Point edits to a minibinder against a DHHA1 domain-containing protein

The target is a DHHA1 domain-containing protein from Gammaproteobacteria.

Target sequence: TRPGGLALYHPEWHQGVVGILASRIKERFHRPVIAFAPAGDGTLKGSGRSIQGLHMRDALERLDTLYPGMMLKFGGHAMAAGLSLEEDKFKLFQQRFGELVTEWLDPSLLQGEVVSDGPLSPAEMTMEVAQLLRDAGPWGQMFPEPLF

Starting binder sequence: SKKELLEAIDEAFEDKIEEDVDDEGYNKEDVHEALEDIVAFSKMDYKDLKELLEGMAEIFSKKALKVLKKIILEAAEETDDDDEFYQLILEAAQ

Structure prediction before any mutation:
């Protein structure tokens, strides 16, 4: 019911902090996360952070094999990766990444699968992520709410 | 590559030393995550790496940028091997 992996994008997010955003979201939701920001040329730059049990670069490589053209470039290692894609590919990527992680990741490795009162609604996830980003540290800028 | 990262960071950070009045410093975990991105994007494409570093220069405090550059330059002094260079960067962020 919950996606195994989260891909998040907001047009006002900044490339310089995508890895920080992904890491903080991952620590709150205990699953692989990729955060995207616009590059200004019609592409998005994504940064991913994973959990034990899911190799992030291998996941991206598998997605690139299954869906040619969906990503432009990618690189990284098991726990942290970067990628780029055209903006109009984000929704497809979001769906396919979530599906792949759900297929690959042992469900017992997802924290909170039995802890919450049920899945968070899109609004609840949006508010929780915004609060997390507001607490992000000395660069201090308030970030707009992510897209789910 | 080591050479490409050193060129990109020198160019991107060159004039970003003006003091941020409200800069209270930097978060060590945020620096670690920034270094993870730098290493990951170094393994993607030079253009993507350069754009990442320019983005960091726009938003990070001067203190954080100095720490990032210092860690990368110190790793560069220790080795000519790209894999060791990246490993040293990530180890220094811990």
């Amino acid at each position: 019911t919950r996606p195994g992996g989260l891909a998040l994008y907001h047009p006002e997010w900044h490339q310089g902090v995508v890895g920080i955003l992904a890491s903080r979201i991952k620590e709150r939701f205990h699953r692989p996360v990729i955060a995207f920001a616009p590059a200004g040329d019609g592409t998005l730059k994504g940064s991913g952070r994973s959990i034990q049990g899911l190799h992030m670069r291998d996941a991206l490589e598998r997605l690139d094999t299954l869906y040619p053209g969906m990503m432009l470039k990618f690189g990284g290692h098991a726990m942290a990766a970067g990628l780029s894609l055209e903006e109009d590919k984000f929704k497809l990527f979001q769906q396919r990444f979530g599906e792949l992680v759900t297929e690959w990741l042992d469900p017992s490795l997802l924290q909170g699968e039995v802890v919450s009162d049920g899945p968070l609604s899109p609004a609840e996830m949006t508010m929780e992520v915004a609060q997390l980003l507001r607490d992000a540290g000395p660069w201090g800028q308030m970030f707009p709410e992510p897209l789910f | 590559s080591k050479k490409e990262l050193l060129e990109a960071i020198d160019e991107a950070f060159e004039d970003k030393i003006e003091e941020d009045v409200d800069d209270e410093g930097y978060n060590k975990e945020d620096v670690h995550e920034a270094l993870e991105d730098i290493v990951a994007f170094s393994k993607m494409d030079y253009k993507d790496l350069k754009e990442l570093l320019e983005g960091m220069a726009e938003i990070f405090s001067k203190k954080a940028l100095k720490v990032l550059k210092k860690i990368i330059l110190e790793a560069a002094e220790e080795t000519d091997d790209d894999d060791e260079f990246y490993q040293l960067i990530l180890e220094a962020a811990q």

All structures here are predicted, and every outcome rests on scoring their interfaces rather than on measured binding.

The first mutant is Tyr26Met/Met44Trp/Glu51Asn. In the binder, loop residue Tyr26 has no stable contact, Met44 in helix 2 lies against target Lys73, Phe74, Gly82 and Leu83, and Glu51 in helix 3 pairs with target Lys45. By the score, the mutant is far inferior to the start. Met26 reaches target Val17, Ile20 and Trp139, but Trp44 shifts off Phe74 and Asn51 loses the salt bridge. The bulky indole and the missing charge may both contribute.

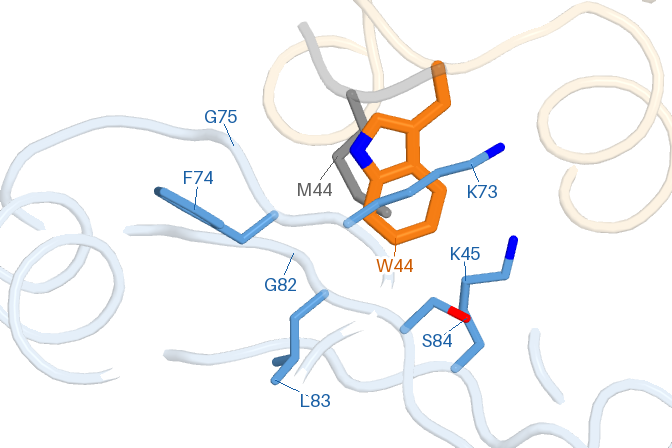
Met44Trp near target Lys73, Phe74, Gly82 and Leu83, with the old side chain gray, the new one orange and target residues blue. Each close-up shows one of several predicted models, with close polar atoms joined by dashes; a bond that most other predictions lack is treated as absent in the text.

Glu36Lys/Asp37Gln/Ala40Gly/Phe41Leu edits the middle of helix 2. Glu36 hydrogen-bonds to target His77, while Asp37 bonds to target Ser47 and the Gly19 backbone and pairs with Arg49. Ala40 rests on target Ala81, and Phe41 on Lys45 and Gly82. The result is far inferior by the score, and the binder cannot be placed reliably. Removing two acids near target Arg49 is a plausible cause, and glycine also tends to loosen a helix.

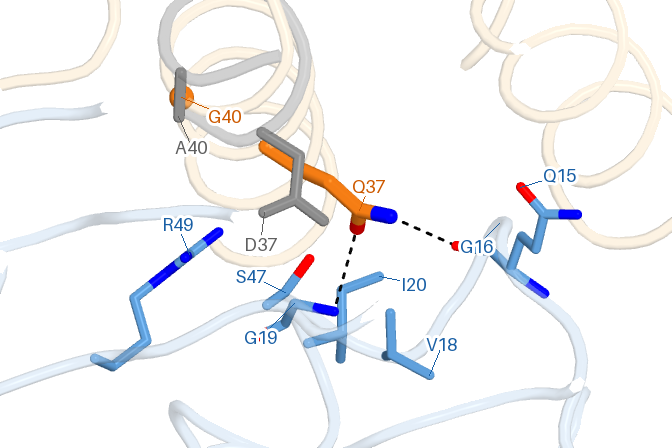
Asp37Gln and Ala40Gly, with target Gly19, Ile20, Ser47 and Arg49.

Next comes Glu33Asp/Met44Leu/Ile59Tyr/Leu90Gln. Glu33 in helix 2 touches target Ile20, hydrogen-bonds to Ser23 and pairs with Arg49. Met44 covers the target strands around Phe74, Ile59 in helix 3 meets target His14 and Val17, and Leu90 in helix 5 grazes His77. The score marks this mutant as inferior. Asp33 keeps its polar bonds but packs less against target Ser23, Leu44 keeps all of methionine's partners, Tyr59 adds a bond to His14, and Gln90 settles on His77. These contacts do not explain the decline.

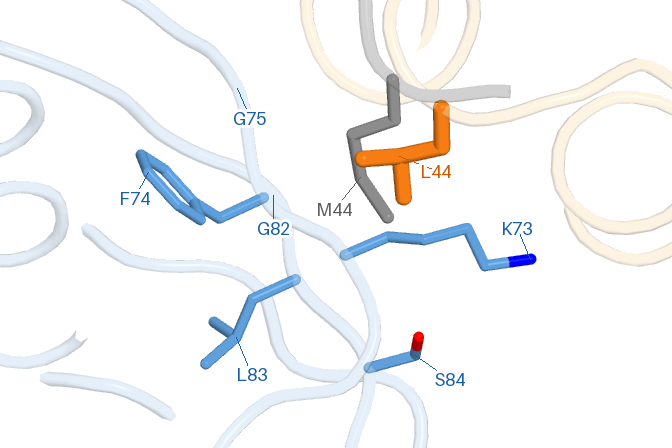
Met44Leu beside target Lys73, Phe74, Gly82 and Leu83.

Tyr26Phe/Asp37Gln/Met44Gln/Asp48Ser changes the uncontacted Tyr26, the Asp37 that pairs with target Arg49, the Met44 over target Phe74, and Asp48 in helix 3, which pairs with target Lys45. It proves far inferior by the score. No dependable complex emerges. Two salt-bridging charges are gone and a nonpolar contact has turned polar, so several causes are possible, though Asp37Gln has now accompanied this result twice.

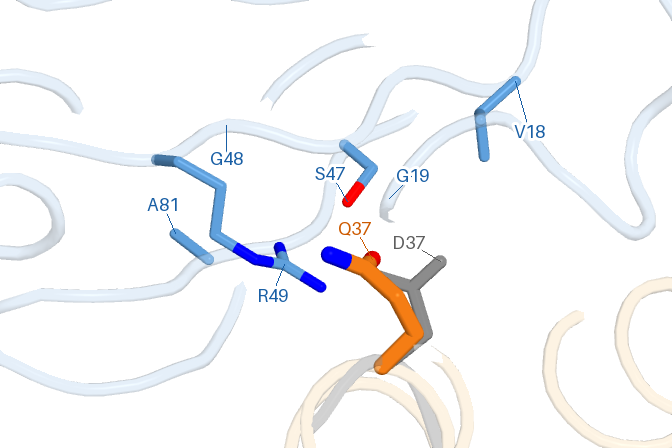
Asp37Gln, laid onto the earlier design's pose, near target Gly19, Ser47 and Arg49.

In Asp23Ile/Ala40Phe/Leu52His/Gly55Ser, loop residue Asp23 starts without a steady partner and Ala40 sits on target Ala81. Leu52 and Gly55 in helix 3 only brush the target loop from His14 to Gly16. The mutant is about level with the start by the score. His52 and Ser55 hydrogen-bond to that loop's backbone, and Ile23 stays out of contact. Phe40 moves onto target Gly82, which binder Phe41 and Met44 no longer touch, so gains and losses may cancel.

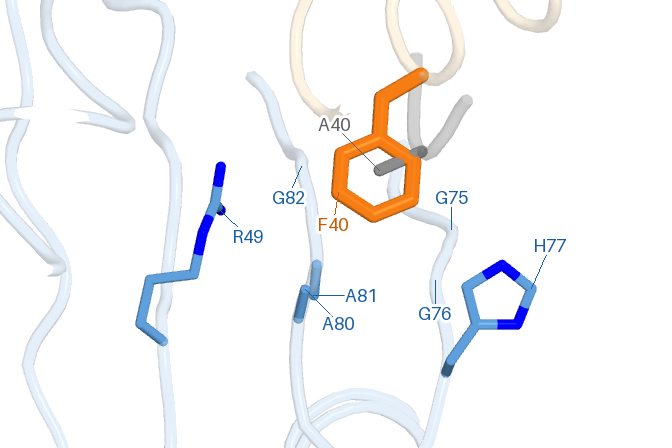
Ala40Phe among target His77, Ala80, Ala81 and Gly82.

Asn27Asp/Phe41Pro/Met56Gln/Ile59Val follows. Loop residue Asn27 skims target Arg24 and Pro138, Phe41 lies on Lys45 and Gly82, Met56 in helix 3 on Gly16, and Ile59 on His14 and Val17. By the score it is far inferior. Asp27 gains a salt bridge to target Arg24, and Gln56 and Val59 keep their predecessors' partners. However, Pro41 loses target Lys45, and binder Met44 comes away from Lys73 and Phe74. Proline lacks the backbone NH that a helix needs and probably distorts this end of helix 2.

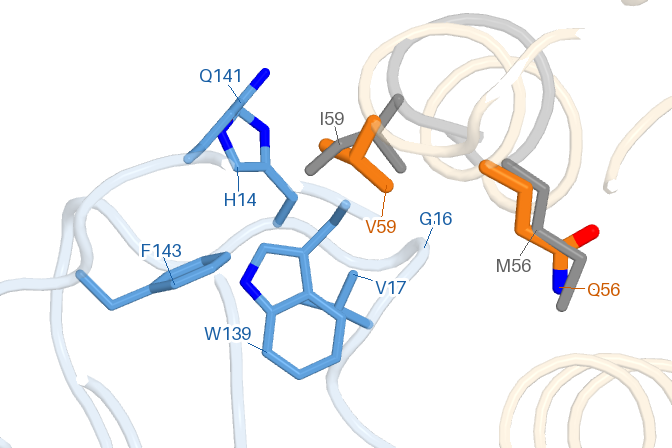
Ile59Val and Met56Gln beside target His14, Gly16 and Val17.

Asp30Ser/Asp37Tyr/Lys47Gln/Leu52Ala replaces three charged residues. Asp30 in helix 2 touches target Ile20 and pairs with Arg24, Asp37 pairs with Arg49, and Lys47 in helix 3 with target Asp41. Leu52 is only marginally in contact. This mutant also scores as far inferior, with no trustworthy placement on the target. It gives up the partners of both target arginines, and tyrosine is likely too large for the polar site that Asp37 occupies.

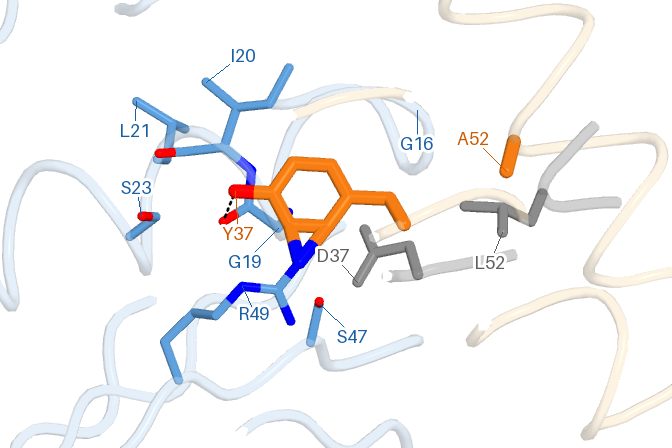
Asp37Tyr and Leu52Ala, with target Gly16, Gly19, Ser47 and Arg49.

Tyr26Arg/Glu33Phe/Met44Phe/Glu51Asp alters the free Tyr26, the Met44 on target Phe74, and the glutamates that pair with target Arg49 and Lys45. The score places it as inferior to the start. Arg26 bonds to the backbone of target Ala136 but sits near the like charge of Arg24, and Phe44 retains methionine's contacts. Phe33 loses the salt bridge and the bond to target Ser23, although binder Glu36 now pairs with Arg49. Asp51 no longer reaches target Lys45. The lost polar contacts may outweigh the additions.

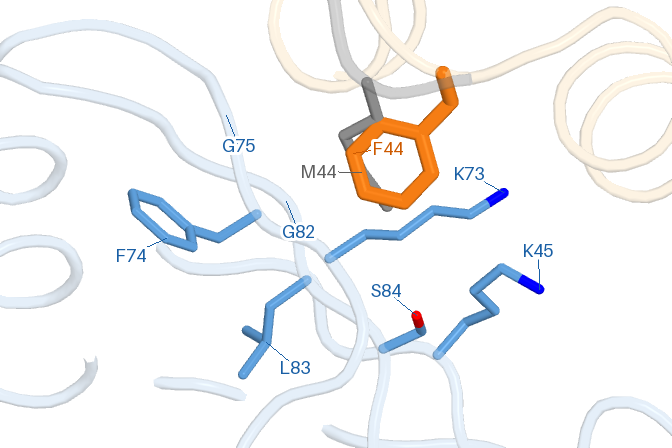
Met44Phe against target Lys45, Lys73, Phe74 and Gly82.

The next mutant is Glu36Asn/Phe41Tyr/Met44Ile/Ile59Val. Beforehand, Glu36 contacts target His77 and Ala80, Phe41 and Met44 share target Gly82, and Ile59 touches His14 and Val17. It is superior by the score and becomes the running best, with all four edits carried forward. Tyr41 keeps target Gly82 and hydrogen-bonds to the Gly46 backbone, while Ile44 trades Leu83 for Gly75. Val59 shifts toward target Gly16, and Asn36 makes little contact. Glycines leave a strand's backbone exposed, which plausibly suits a hydroxyl and a compact nonpolar side chain. No edit is isolated, and Ile59Val has also appeared in a far inferior mutant.

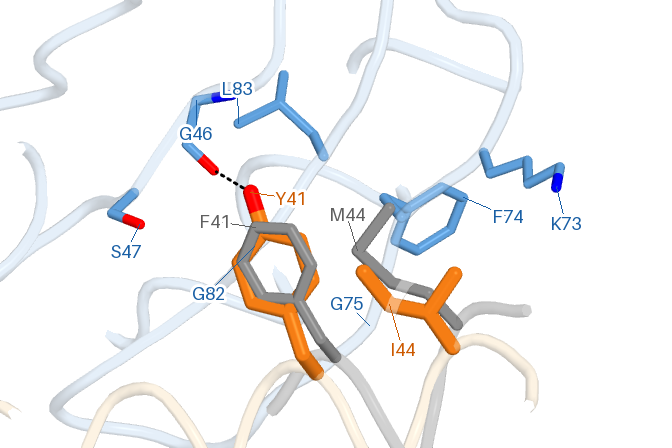
Met44Ile and Phe41Tyr over target Gly46, Phe74, Gly75 and Gly82.

Tyr26Met/Asp30Met/Glu33Asp is built on this design, where Tyr26 grazes target Gly137 and Pro138, Asp30 pairs with Arg24, and Glu33 with Arg49. The mutant is inferior to the running best by the score. Met26 finds no lasting partner, and Met30 lies on target Ile20 and Trp139 without a salt bridge. Asp33 still hydrogen-bonds to target Ser23 and Arg49, but its own salt bridge is gone. Weaker pairing with both arginines is the likely cost.

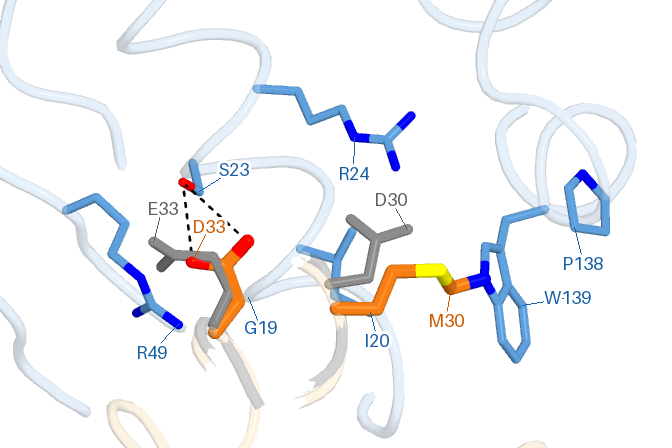
Asp30Met and Glu33Asp near target Ile20, Ser23, Arg24 and Arg49.

Lys47Trp/Asp48Glu/Glu58Arg lies wholly in helix 3. In the running best, Lys47 is close to the like charges of target Lys45 and Lys73, Asp48 pairs with both, and Glu58 hydrogen-bonds to target His14. The score is essentially unchanged, and the edits are not kept. Glu48 preserves both salt bridges, while Trp47 and Arg58 make no steady contact. Either acid seems to serve at 48, and relief of repulsion at 47 may offset the lost bond at 58.

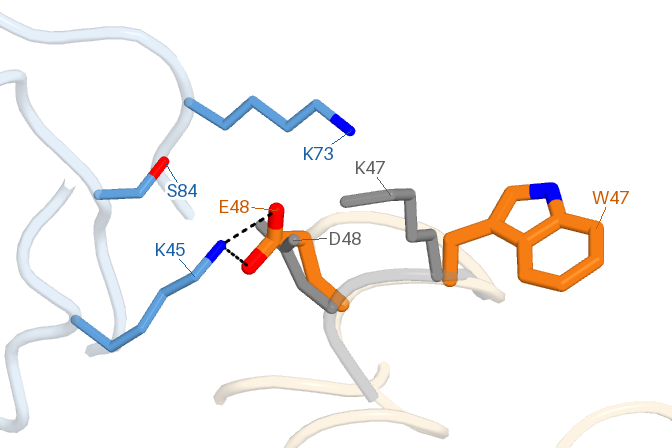
Asp48Glu and Lys47Trp beside target Lys45, Lys73 and Ser84.

Asn27Phe/Lys43Leu/Leu90Ile edits three residues with one partner each: Asn27 touches target Gly137, Lys43 in helix 2 touches Gly76, and Leu90 touches His77. The score rates it superior, so all three edits pass into the running best. Leu43 and Ile90 keep the same partners, and Phe27 has none. Nearby, binder Tyr26 now lies on target Trp139 and binder Lys28 bonds to the Ala136 backbone. A rearranged loop, or one less positive charge near a basic surface, could be responsible, but the contacts do not settle it.

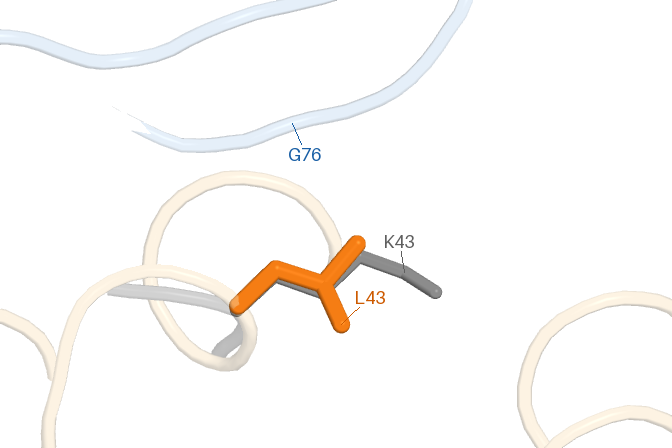
Lys43Leu next to target Gly76.

In Ala40Gly/Leu43His/Glu51Ala, the outgoing Ala40 rests on target Ala81, Leu43 on Gly76, and Glu51 pairs with Lys45. Against the running best, the mutant is far inferior by the score. Gly40 and His43 both lose contact, and Ala51 merely brushes target Gln15. Helix 2 probably sits less snugly on the strands, and helix 3 has one salt bridge fewer.

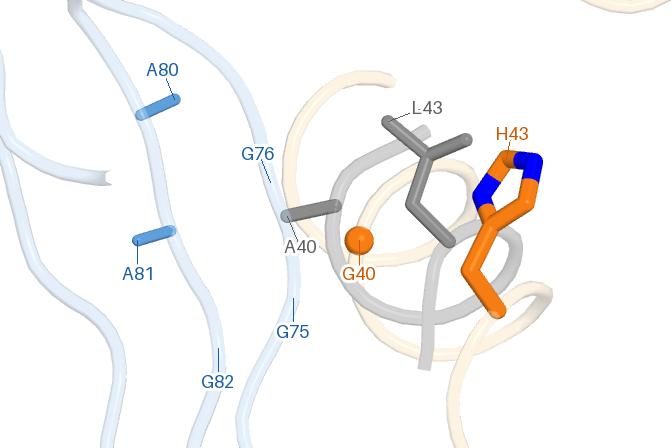
Ala40Gly and Leu43His near target Gly76, Ala81 and Gly82.

Lys28Ile/Glu33Ile/Asp45Tyr swaps three charges for hydrophobic groups. Lys28 bonds to the backbone of target Ala136, Glu33 pairs with Arg49, and binder loop residue Asp45 pairs with target Lys73. By the score the outcome is far inferior, and the binder's position becomes uncertain. None of the new side chains can form a salt bridge, which likely leaves the basic target face less well matched.

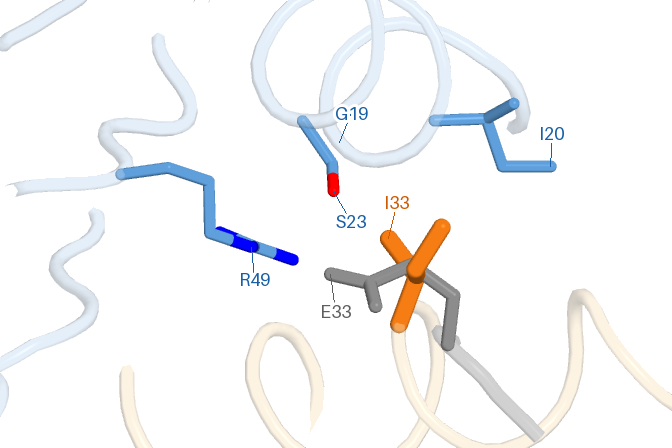
Glu33Ile among target Gly19, Ile20, Ser23 and Arg49.

Glu33Lys/Tyr41Leu/Glu58Lys replaces the Glu33 paired with target Arg49, the Tyr41 bonded to the backbones of target Gly46 and Leu83, and the Glu58 bonded to His14. It too is far inferior by the score, with no credible arrangement of the complex. Lysine at 33 would face a like charge, and leucine cannot make tyrosine's side-chain hydrogen bonds. Position 58 is a weaker suspect, since a mutant with arginine there holds level.

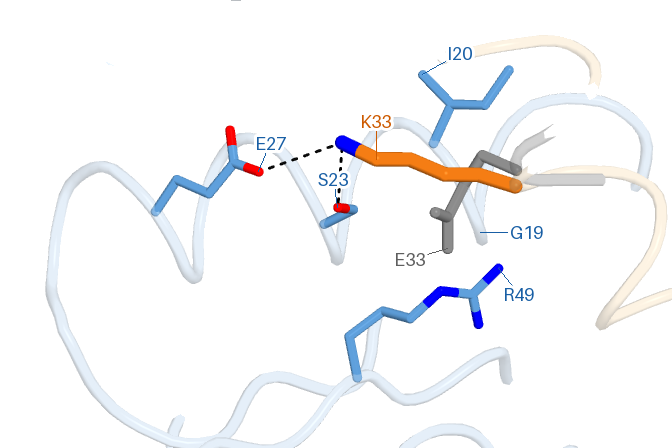
Glu33Lys near target Ser23, Glu27 and Arg49.

The best design overall is the start with Asn27Phe/Glu36Asn/Phe41Tyr/Lys43Leu/Met44Ile/Ile59Val/Leu90Ile. It is superior to the start by the score, and its interface is predicted with confidence.

Final binder sequence: SKKELLEAIDEAFEDKIEEDVDDEGYFKEDVHEALNDIVAYSLIDYKDLKELLEGMAEVFSKKALKVLKKIILEAAEETDDDDEFYQLIIEAAQ

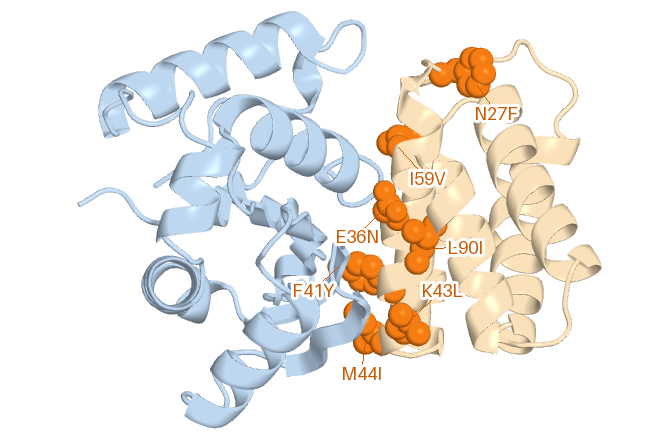
The final complex, with the target pale blue, the binder pale orange and side chains that differ from the start as orange spheres.

The predictions favor a binder that meets this target's basic residues with acids. Binder Asp30 faces target Arg24, Glu33 and Asp37 face Arg49, and Asp45, an acid at 48 and Glu51 face Lys45 and Lys73. Over the glycine-rich target strands, they favor binder Tyr41 for backbone hydrogen bonds, nonpolar Leu43 and Ile44, and a side chain at 40, where alanine suffices. Binder Tyr26, Met56, Val59 and Phe60 add nonpolar contact around target Gly16, Val17, Ile20 and Trp139, while positions 47 and 58 appear more tolerant.

Because every mutant combines edits, the warnings are inferences. The predictions disfavor removing the charge at binder position 30 or 37, shortening or replacing Glu33 or Glu51, and putting glycine at 40 or proline or leucine at 41. Aromatic or polar residues at 44 also appear only in inferior mutants.